Nanobody mutations at a helical site on a Bacteroidota N-acetyltransferase

A glutamate projects from a helix at the center of this site, beside a hydrophobic patch and a short way from a glycine-rich loop. The target is an N-acetyltransferase family protein from Bacteroidota, and the binder is a nanobody (VHH). All structures and binding effects here are computed, and none is measured.

Target sequence: MKIRAATEKDLEAINNIYNQVIPYEMSTADMVPFTMEERLQWYKAYDRSSYPVFVADTGDEMAGYFSFSPYRPRRMAMRYTAEISYFIDENYRGRGTGSALMEHAINKAPEYKFKTLIAILLAHNEASIRLLEKFGFREWGRMPGVADFNGKERDHLYYGIRLRMG

Starting nanobody: QVQLQESGGGLVQAGGSLRLSCKASGIILSRNVTTWYRQAPGKERELVALILTSGFTVTVDSVKGRFTISRDNVQNTVYLEMNNLKPEDTAVYYCNALNVNTDPEYWGQGTQVTVSS

The predicted pose of the binder on its target:
């Protein structure tokens, strides 16, 4: 398994992985699958030389992906803070794919000048919380009841890490 | 087969220093994320510091500037250098190795650090 930067050729696989998790109401607050047009607009929303997307490539298929985005776009004081997102194909969960992507992303983050990484996630997503905690992220905030899945209210967590040049 | 052996714990006065060692057999630590955890009596185990396969390190704020994690690839050993120790650092310290390609975790048995006031 090889971790590499994504290109536009990877977007169908990325979209398939993301859309797998929508029905579970666990890993995303989106409630409707993304179309390929919407996925392309997502990819082009930021300069990927500054906010890369990394993919876990098995040679035959994509096992997962990891993306950086601005924490607050156009807020100059926050330019060294990136939001992170990651998703693992259901057939590759529990096989180290999430750990490999996270390790790669943390190791690369200083090259993109990120000093702080923030993950924003649903509070009941215990698998994602465990992965974040393994890599030294800690809960920095909790936003009660901000997501509503047809009357089921869910909290957001803000997990964060301050990076060191090691 | 796989063993992580911690050593270097003991009793030390506040302000003192200790160096913990985690020596591995059956795995190569430079191919693993190696983490020091600690657990004080009546408390949950908490992450203290980690070192990535690349050598990049992460240290929690409560020990920043006082604790340093490092790796010796020749000795297949990860260290935790602890300076300016405080009574709140009293805990059992555990070494953990995580292989990011296959996801097995390995744990040592722990070494006691006691800091007297």
């Amino acid at each position: 398994m090889k971790i590499r930067a994504a290109t536009e050729k990877d977007l169908e696989a990325i979209n398939n992985i993301y859309n797998q998790v929508i029905p579970y109401e666990m890993s995303t607050a989106d409630m409707v699958p993304f179309t390929m047009e919407e996925r392309l607009q997502w990819y082009k929303a930021y300069d990927r030389s500054s906010y890369p997307v990394f993919v876990a490539d098995t040679g035959d298929e994509m096992a997962g992906y990891f993306s950086f985005s601005p924490y607050r776009p156009r807020r100059m004081a926050m330019r060294y803070t990136a939001e992170i997102s990651y998703f693992i194909d259901e057939n590759y969960r529990g096989r180290g794919t999430g750990s490999a992507l996270m390790e790669h992303a943390i190791n690369k983050a200083p090259e993109y000048k990120f000093k702080t990484l923030i993950a924003i996630l649903l509070a009941h997503n215990e698998a994602s919380i465990r992965l974040l905690e393994k890599f030294g992220f800690r809960e920095w905030g909790r936003m009660p009841g901000v997501a509503d899945f047809n009357g089921k209210e869910r909290d957001h967590l803000y997990y964060g890490i301050r990076l060191r040049m090691g | 087969q796989v063993q992580l052996q911690e050593s270097g714990g003991g009793l030390v006065q506040a302000g003192g220093s200790l160096r913990l060692s985690c020596k591995a057999s059956g795995i190569i630590l430079s191919r693993n994320v190696t983490t020091w955890y600690r657990q004080a009596p009546g408390k949950e185990r908490e992450l203290v510091a980690l070192i990535l396969t690349s050598g990049f390190t992460v240290t929690v704020d409560s020990v920043k500037g006082r604790f340093t994690i490092s790796r010796d690839n020749v000795q297949n050993t990860v260290y935790l250098e602890m300076n300016n120790l405080k009574p709140e650092d009293t805990a059992v310290y555990y070494c953990n190795a995580l292989n990011v390609n296959t996801d097995p975790e390995y744990w040592g048995q722990g070494t006691q650090v006691t800091v007297s006031s």

Numbering is sequential along each chain and follows no antibody scheme. The glutamate is target E103, surrounded by binder V33 from CDR1, L52 and T53 from CDR2, and V100 from CDR3. Each mutant is made from the best design so far, the incumbent, and compared with it.

G55T/V58N ranks far worse than the starting design. In CDR2, G55 has no steady target contact and V58 rests against target I161; the mutant cannot be placed reliably. Asparagine may suit that hydrophobic spot poorly, or threonine may strain a turn that needs glycine.

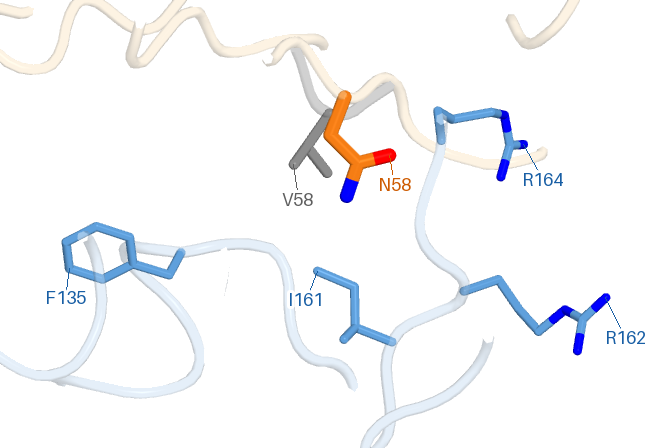
V58N overlaid on the incumbent's pose, with the old side chain gray, the new one orange and target F135, I161, R162 and R164 blue. In every panel, a dashed line is a polar contact in that particular model; the description keeps to bonds found in a majority of the models.

L50R/T53D is predicted to be strongly deleterious. Binder L50 lies against target F135, and T53 hydrogen-bonds to target E103. No dependable binding mode emerges, plausibly because arginine brings charge to an aromatic surface or aspartate repels the glutamate.

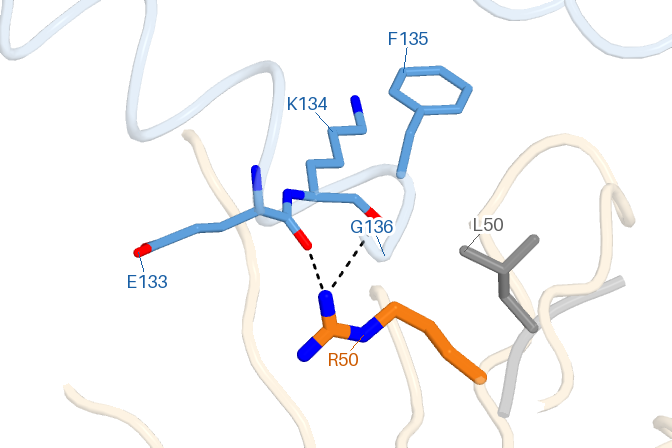
L50R with target E133, K134, F135 and G136.

D103F scores below the incumbent. Binder D103, in CDR3, sits against target R95 and G96 and forms a salt bridge with target K134. Phenylalanine cannot pair with the lysine, a likely cost, although the mutant's placement is uncertain.

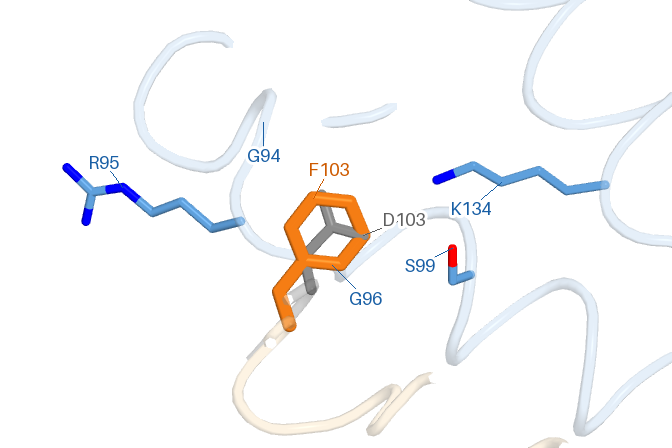
D103F with target G94, R95, G96, S99 and K134.

N32R/E105D is predicted to impair binding severely. Binder N32 has no consistent partner, and E105 only grazes target K134. These sparse contacts do not explain why the mutant lacks a reliable pose.

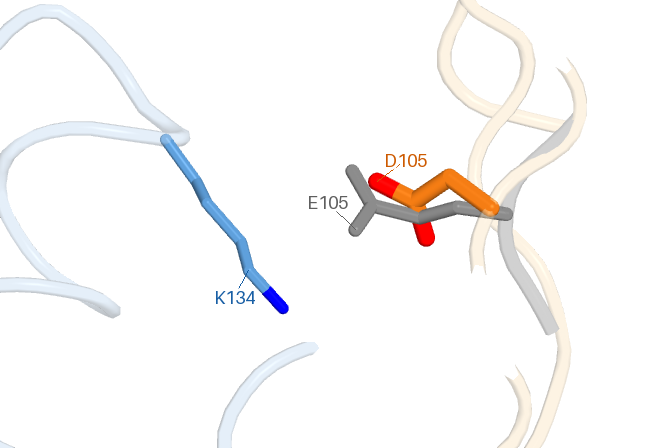
E105D overlaid on the incumbent's pose, with target K134.

L50W/L52R/F56R ranks far worse. The original residues form CDR2's hydrophobic face: L50 meets target F135, L52 spans target E103, I106 and F135, and F56 lies among target I106, P110, L163, R164 and M165. The mutant finds no convincing fit, suggesting that this face cannot absorb so much bulk and charge together.

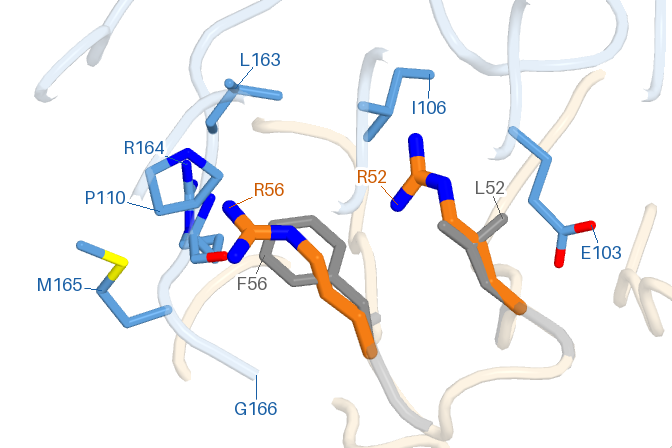
F56R and L52R overlaid on the incumbent's pose, with target E103, I106, P110, L163 and R164.

V33Y/S54G is predicted to be very harmful. Binder V33 leans on target E103, and S54 hydrogen-bonds to target N107. The new complex is uncertain, but tyrosine may crowd the interface, and glycine has no hydroxyl to offer.

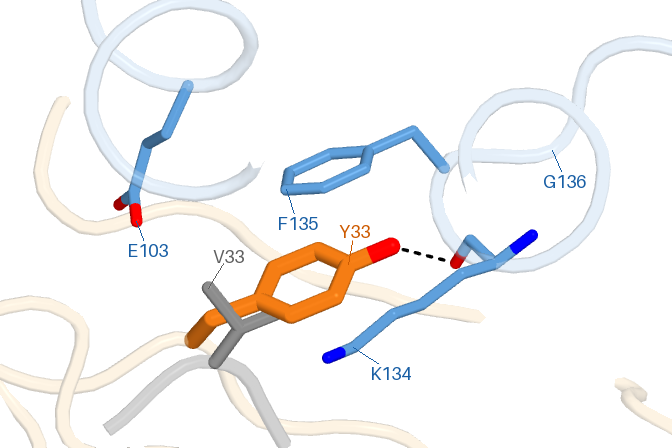
V33Y with target E103, K134, F135 and G136.

V33N alone also scores far below the incumbent. Valine's contact with target E103 gives way to an unsettled pose. Since asparagine is close to valine in size, the position probably needs a nonpolar or beta-branched side chain.

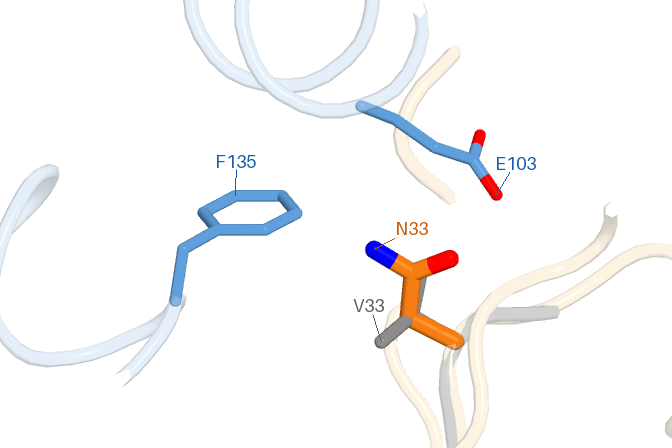
V33N overlaid on the incumbent's pose, with target E103 and F135.

L52N/T57Q/D103S is predicted to be highly deleterious. It removes the leucine against target E103, I106 and F135 and the charge facing target K134, while binder T57 only skims target R164 and G166. Either loss could account for the lack of a credible complex.

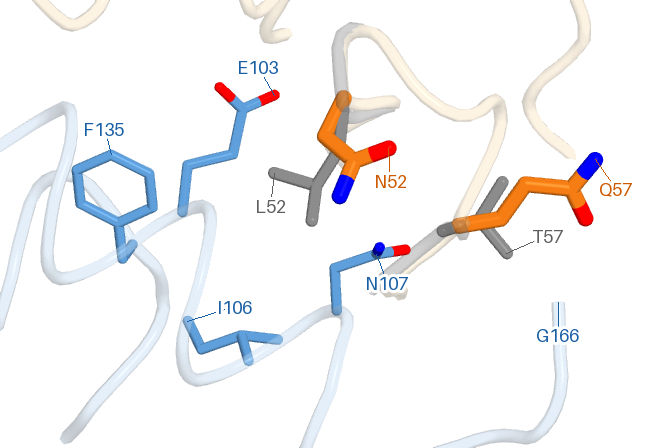
L52N and T57Q overlaid on the incumbent's pose, with target E103, I106, N107, F135 and G166.

T53R/T102D is predicted to improve binding and becomes the incumbent. Binder R53 keeps the backbone hydrogen bond to target E103 and replaces threonine's other hydrogen bond with a salt bridge, although V100 loses contact with that glutamate. Binder position 102 stays marginal, now brushing target G94 and G96 as well as R95. Charge pairing is the likelier cause, but neither mutation is tested alone.

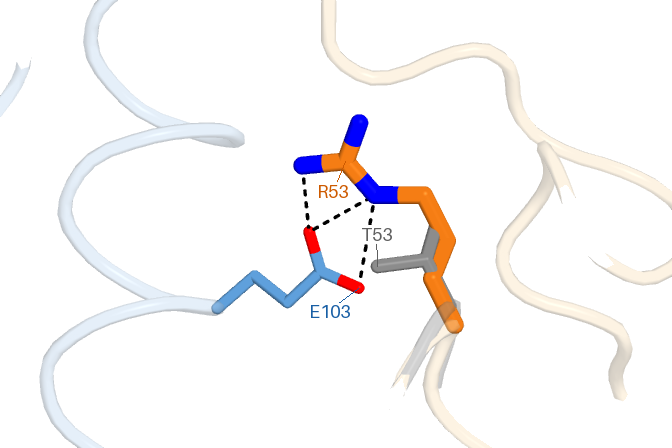
T53R with target E103.

R31D/T34V/D102T ranks better and is carried forward. Binder positions 31 and 34 make no steady target contact before or after, and the restored T102 only grazes target R95 and G96. The contacts leave this gain unexplained.

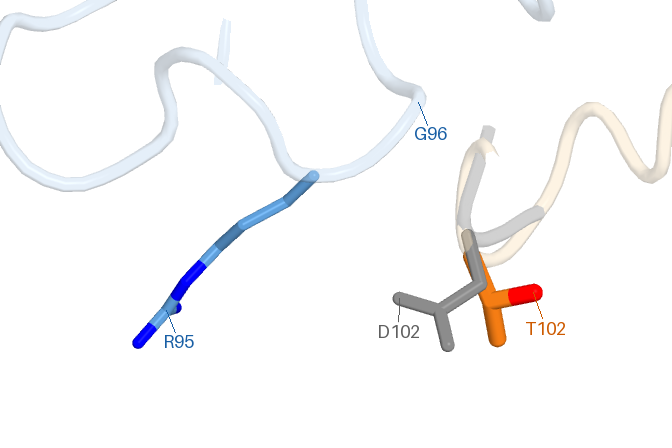
D102T with target R95 and G96.

P104E is predicted to be beneficial and joins the incumbent. Neither proline nor glutamate holds a target contact here, but the neighboring binder D103 gains hydrogen bonds to target S99 and the backbone of target G96. Removing proline's backbone constraint may let CDR3 seat its aspartate at the start of the target helix, where exposed amides commonly welcome a carboxylate.

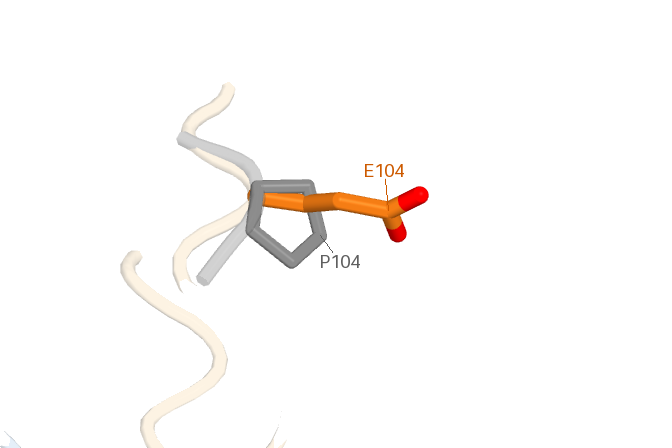
P104E, with no target residue near enough to draw.

T102V scores below this incumbent. Threonine lightly touches target G94, R95 and G96, whereas valine brushes only R95, and binder D103 loses its hydrogen bond to the G96 backbone. The two side chains are nearly the same shape, so polarity here may help position the loop.

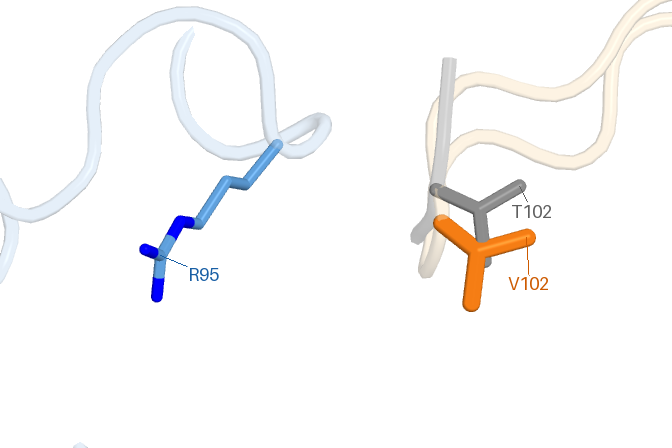
T102V with target R95.

R53T/V100T is predicted to impair binding greatly. The salt bridge to target E103 reverts to a hydrogen bond, while binder T100 keeps valine's contacts with target S99, A100 and E103 and adds a hydrogen bond to the glutamate. Binder F56 and D103 pick up target R164 and R95, respectively, but V33 and L98 leave target F135, and L52 leaves target N107. The new contacts apparently cannot repay the lost charge pair and packing, though either mutation could be responsible.

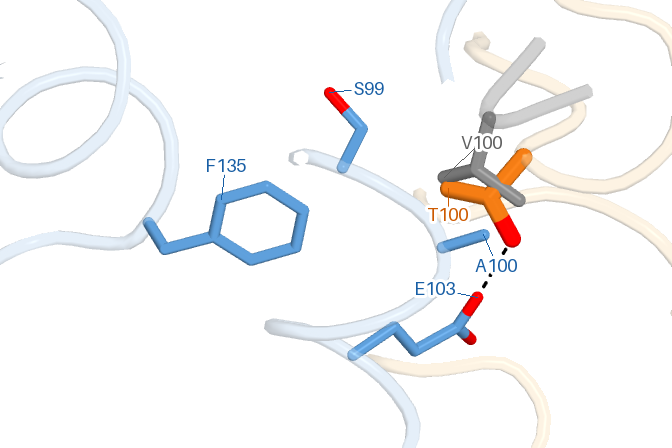
V100T with target S99, A100, E103 and F135.

T102N is predicted to be neutral, so the incumbent stays. Asparagine keeps threonine's light contact with target G94, R95 and G96. Set beside the valine result, this suggests that a small polar residue suffices at this edge.

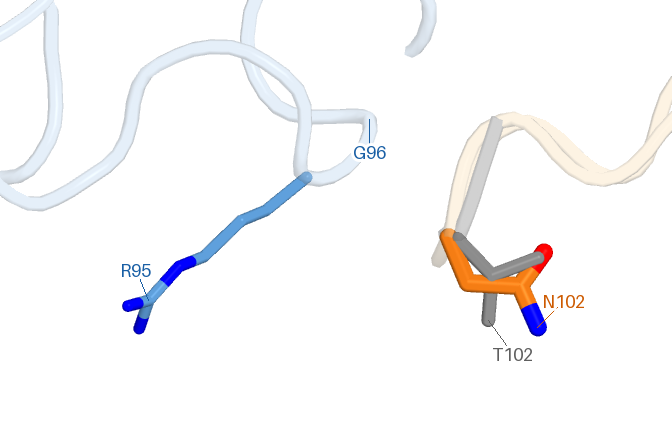
T102N with target R95 and G96.

L50V/L52I/E105T ranks far worse. The shorter binder V50 only skims target F135 and its neighbors, and I52 keeps target E103, N107 and F135 but loses I106. Binder position 105 gives up its faint contact with target K134. The leucines' reach into the hydrophobic patch probably matters, although the mutations cannot be separated.

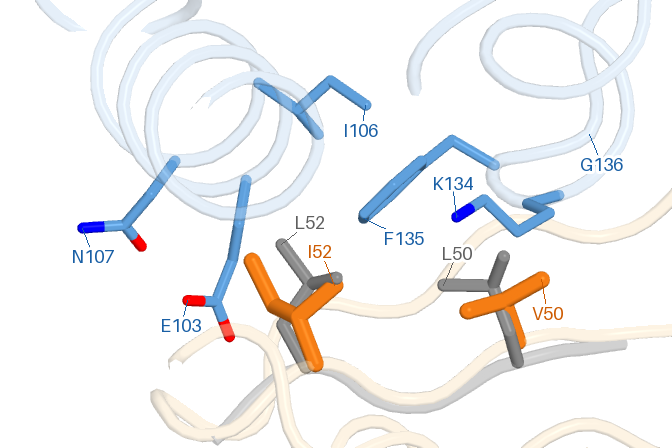
L52I and L50V with target E103, I106, N107, K134, F135 and G136.

V33I/F56L is predicted to be harmful. Binder I33 retains valine's contacts with target E103 and F135, while L56 holds target I106 and P110 but no longer reaches L163. Binder L52 also loses target N107, and L98 loses target F135. Leucine may underfill the ring's space, or the larger isoleucine may displace its neighbors.

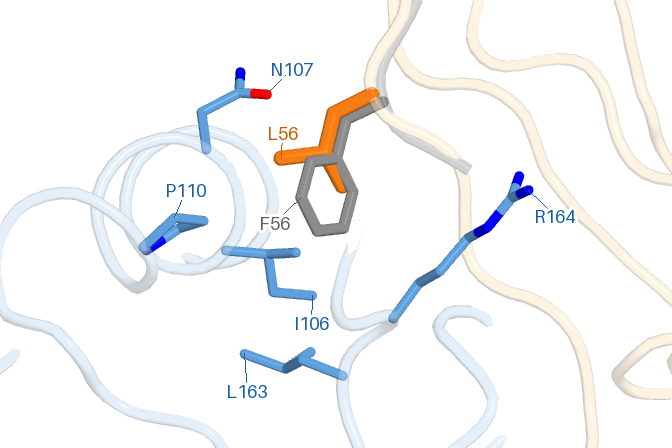
F56L with target I106, N107, P110, L163 and R164.

T102S/D103L scores far below the incumbent. Binder L103 lies against target G94 and G96, without aspartate's hydrogen bonds to target G96 and S99 or its salt bridge to K134. Binder S102 has no steady contact, and V33 and L98 come away from target F135. Loss of the polar network is the most plausible cause.

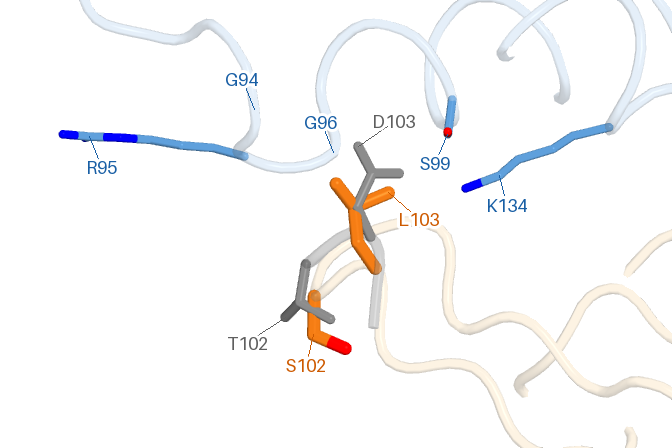
D103L and T102S with target G94, R95, G96, S99 and K134.

L50T/N101W/D103H is predicted to be strongly deleterious. It shortens the side chain against target F135, adds bulk where binder N101 grazes target R95 and G96, and removes the carboxylate linking target G96, S99 and K134. With no trustworthy pose for the mutant, any of these could contribute.

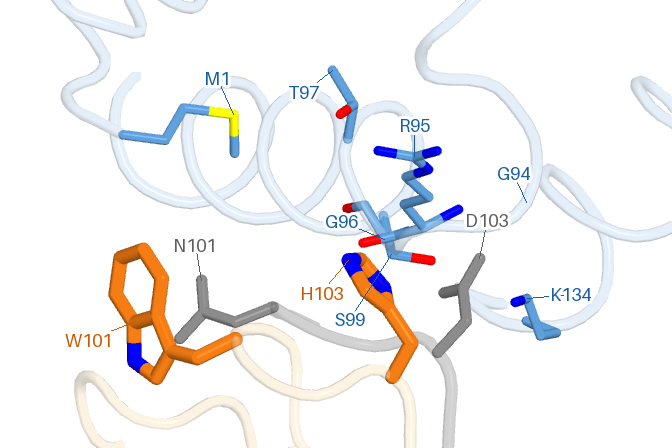
D103H and N101W overlaid on the incumbent's pose, with target G94, R95, G96, S99 and K134.

The best design overall is R31D/T34V/T53R/P104E. It ranks far better than the starting nanobody, and its interface is predicted with confidence.

Final nanobody: QVQLQESGGGLVQAGGSLRLSCKASGIILSDNVVTWYRQAPGKERELVALILRSGFTVTVDSVKGRFTISRDNVQNTVYLEMNNLKPEDTAVYYCNALNVNTDEEYWGQGTQVTVSS

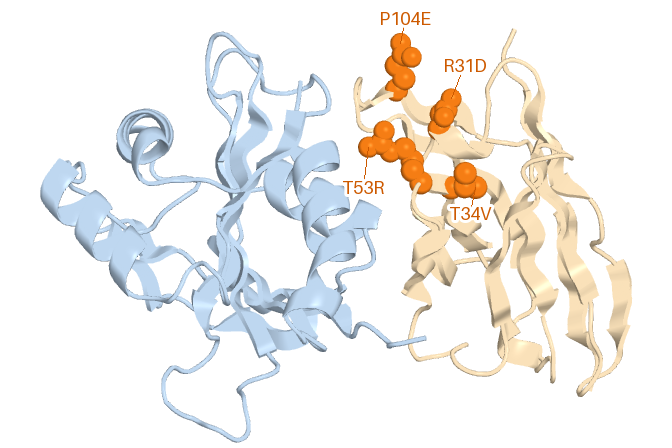
The final complex, with the target pale blue, the binder pale orange and the side chains that differ from the start as orange spheres.

The predictions favor a binder with complementary charges on either side of a closely fitted hydrophobic center. Arginine at binder position 53 pairs with target E103, while aspartate at binder position 103 engages target G96, S99 and K134. Next to that aspartate, they favor glutamate over proline at 104 and a small polar residue, threonine or asparagine, at 102. Binder D31 and V34 belong to the best design, but their separate contributions are unknown.

In the center, the favored arrangement gathers binder V33, L50, L52 and L98 around target F135. Binder F56 covers target I106, P110 and L163, V58 meets target I161, V100 lies along the glutamate's helix, and S54 hydrogen-bonds to target N107. Single mutations argue against asparagine at binder position 33, valine at 102 and phenylalanine at 103. Less directly, the combined mutants argue against charging, shortening or enlarging the hydrophobic side chains, putting an acid opposite target E103, or giving up either salt bridge.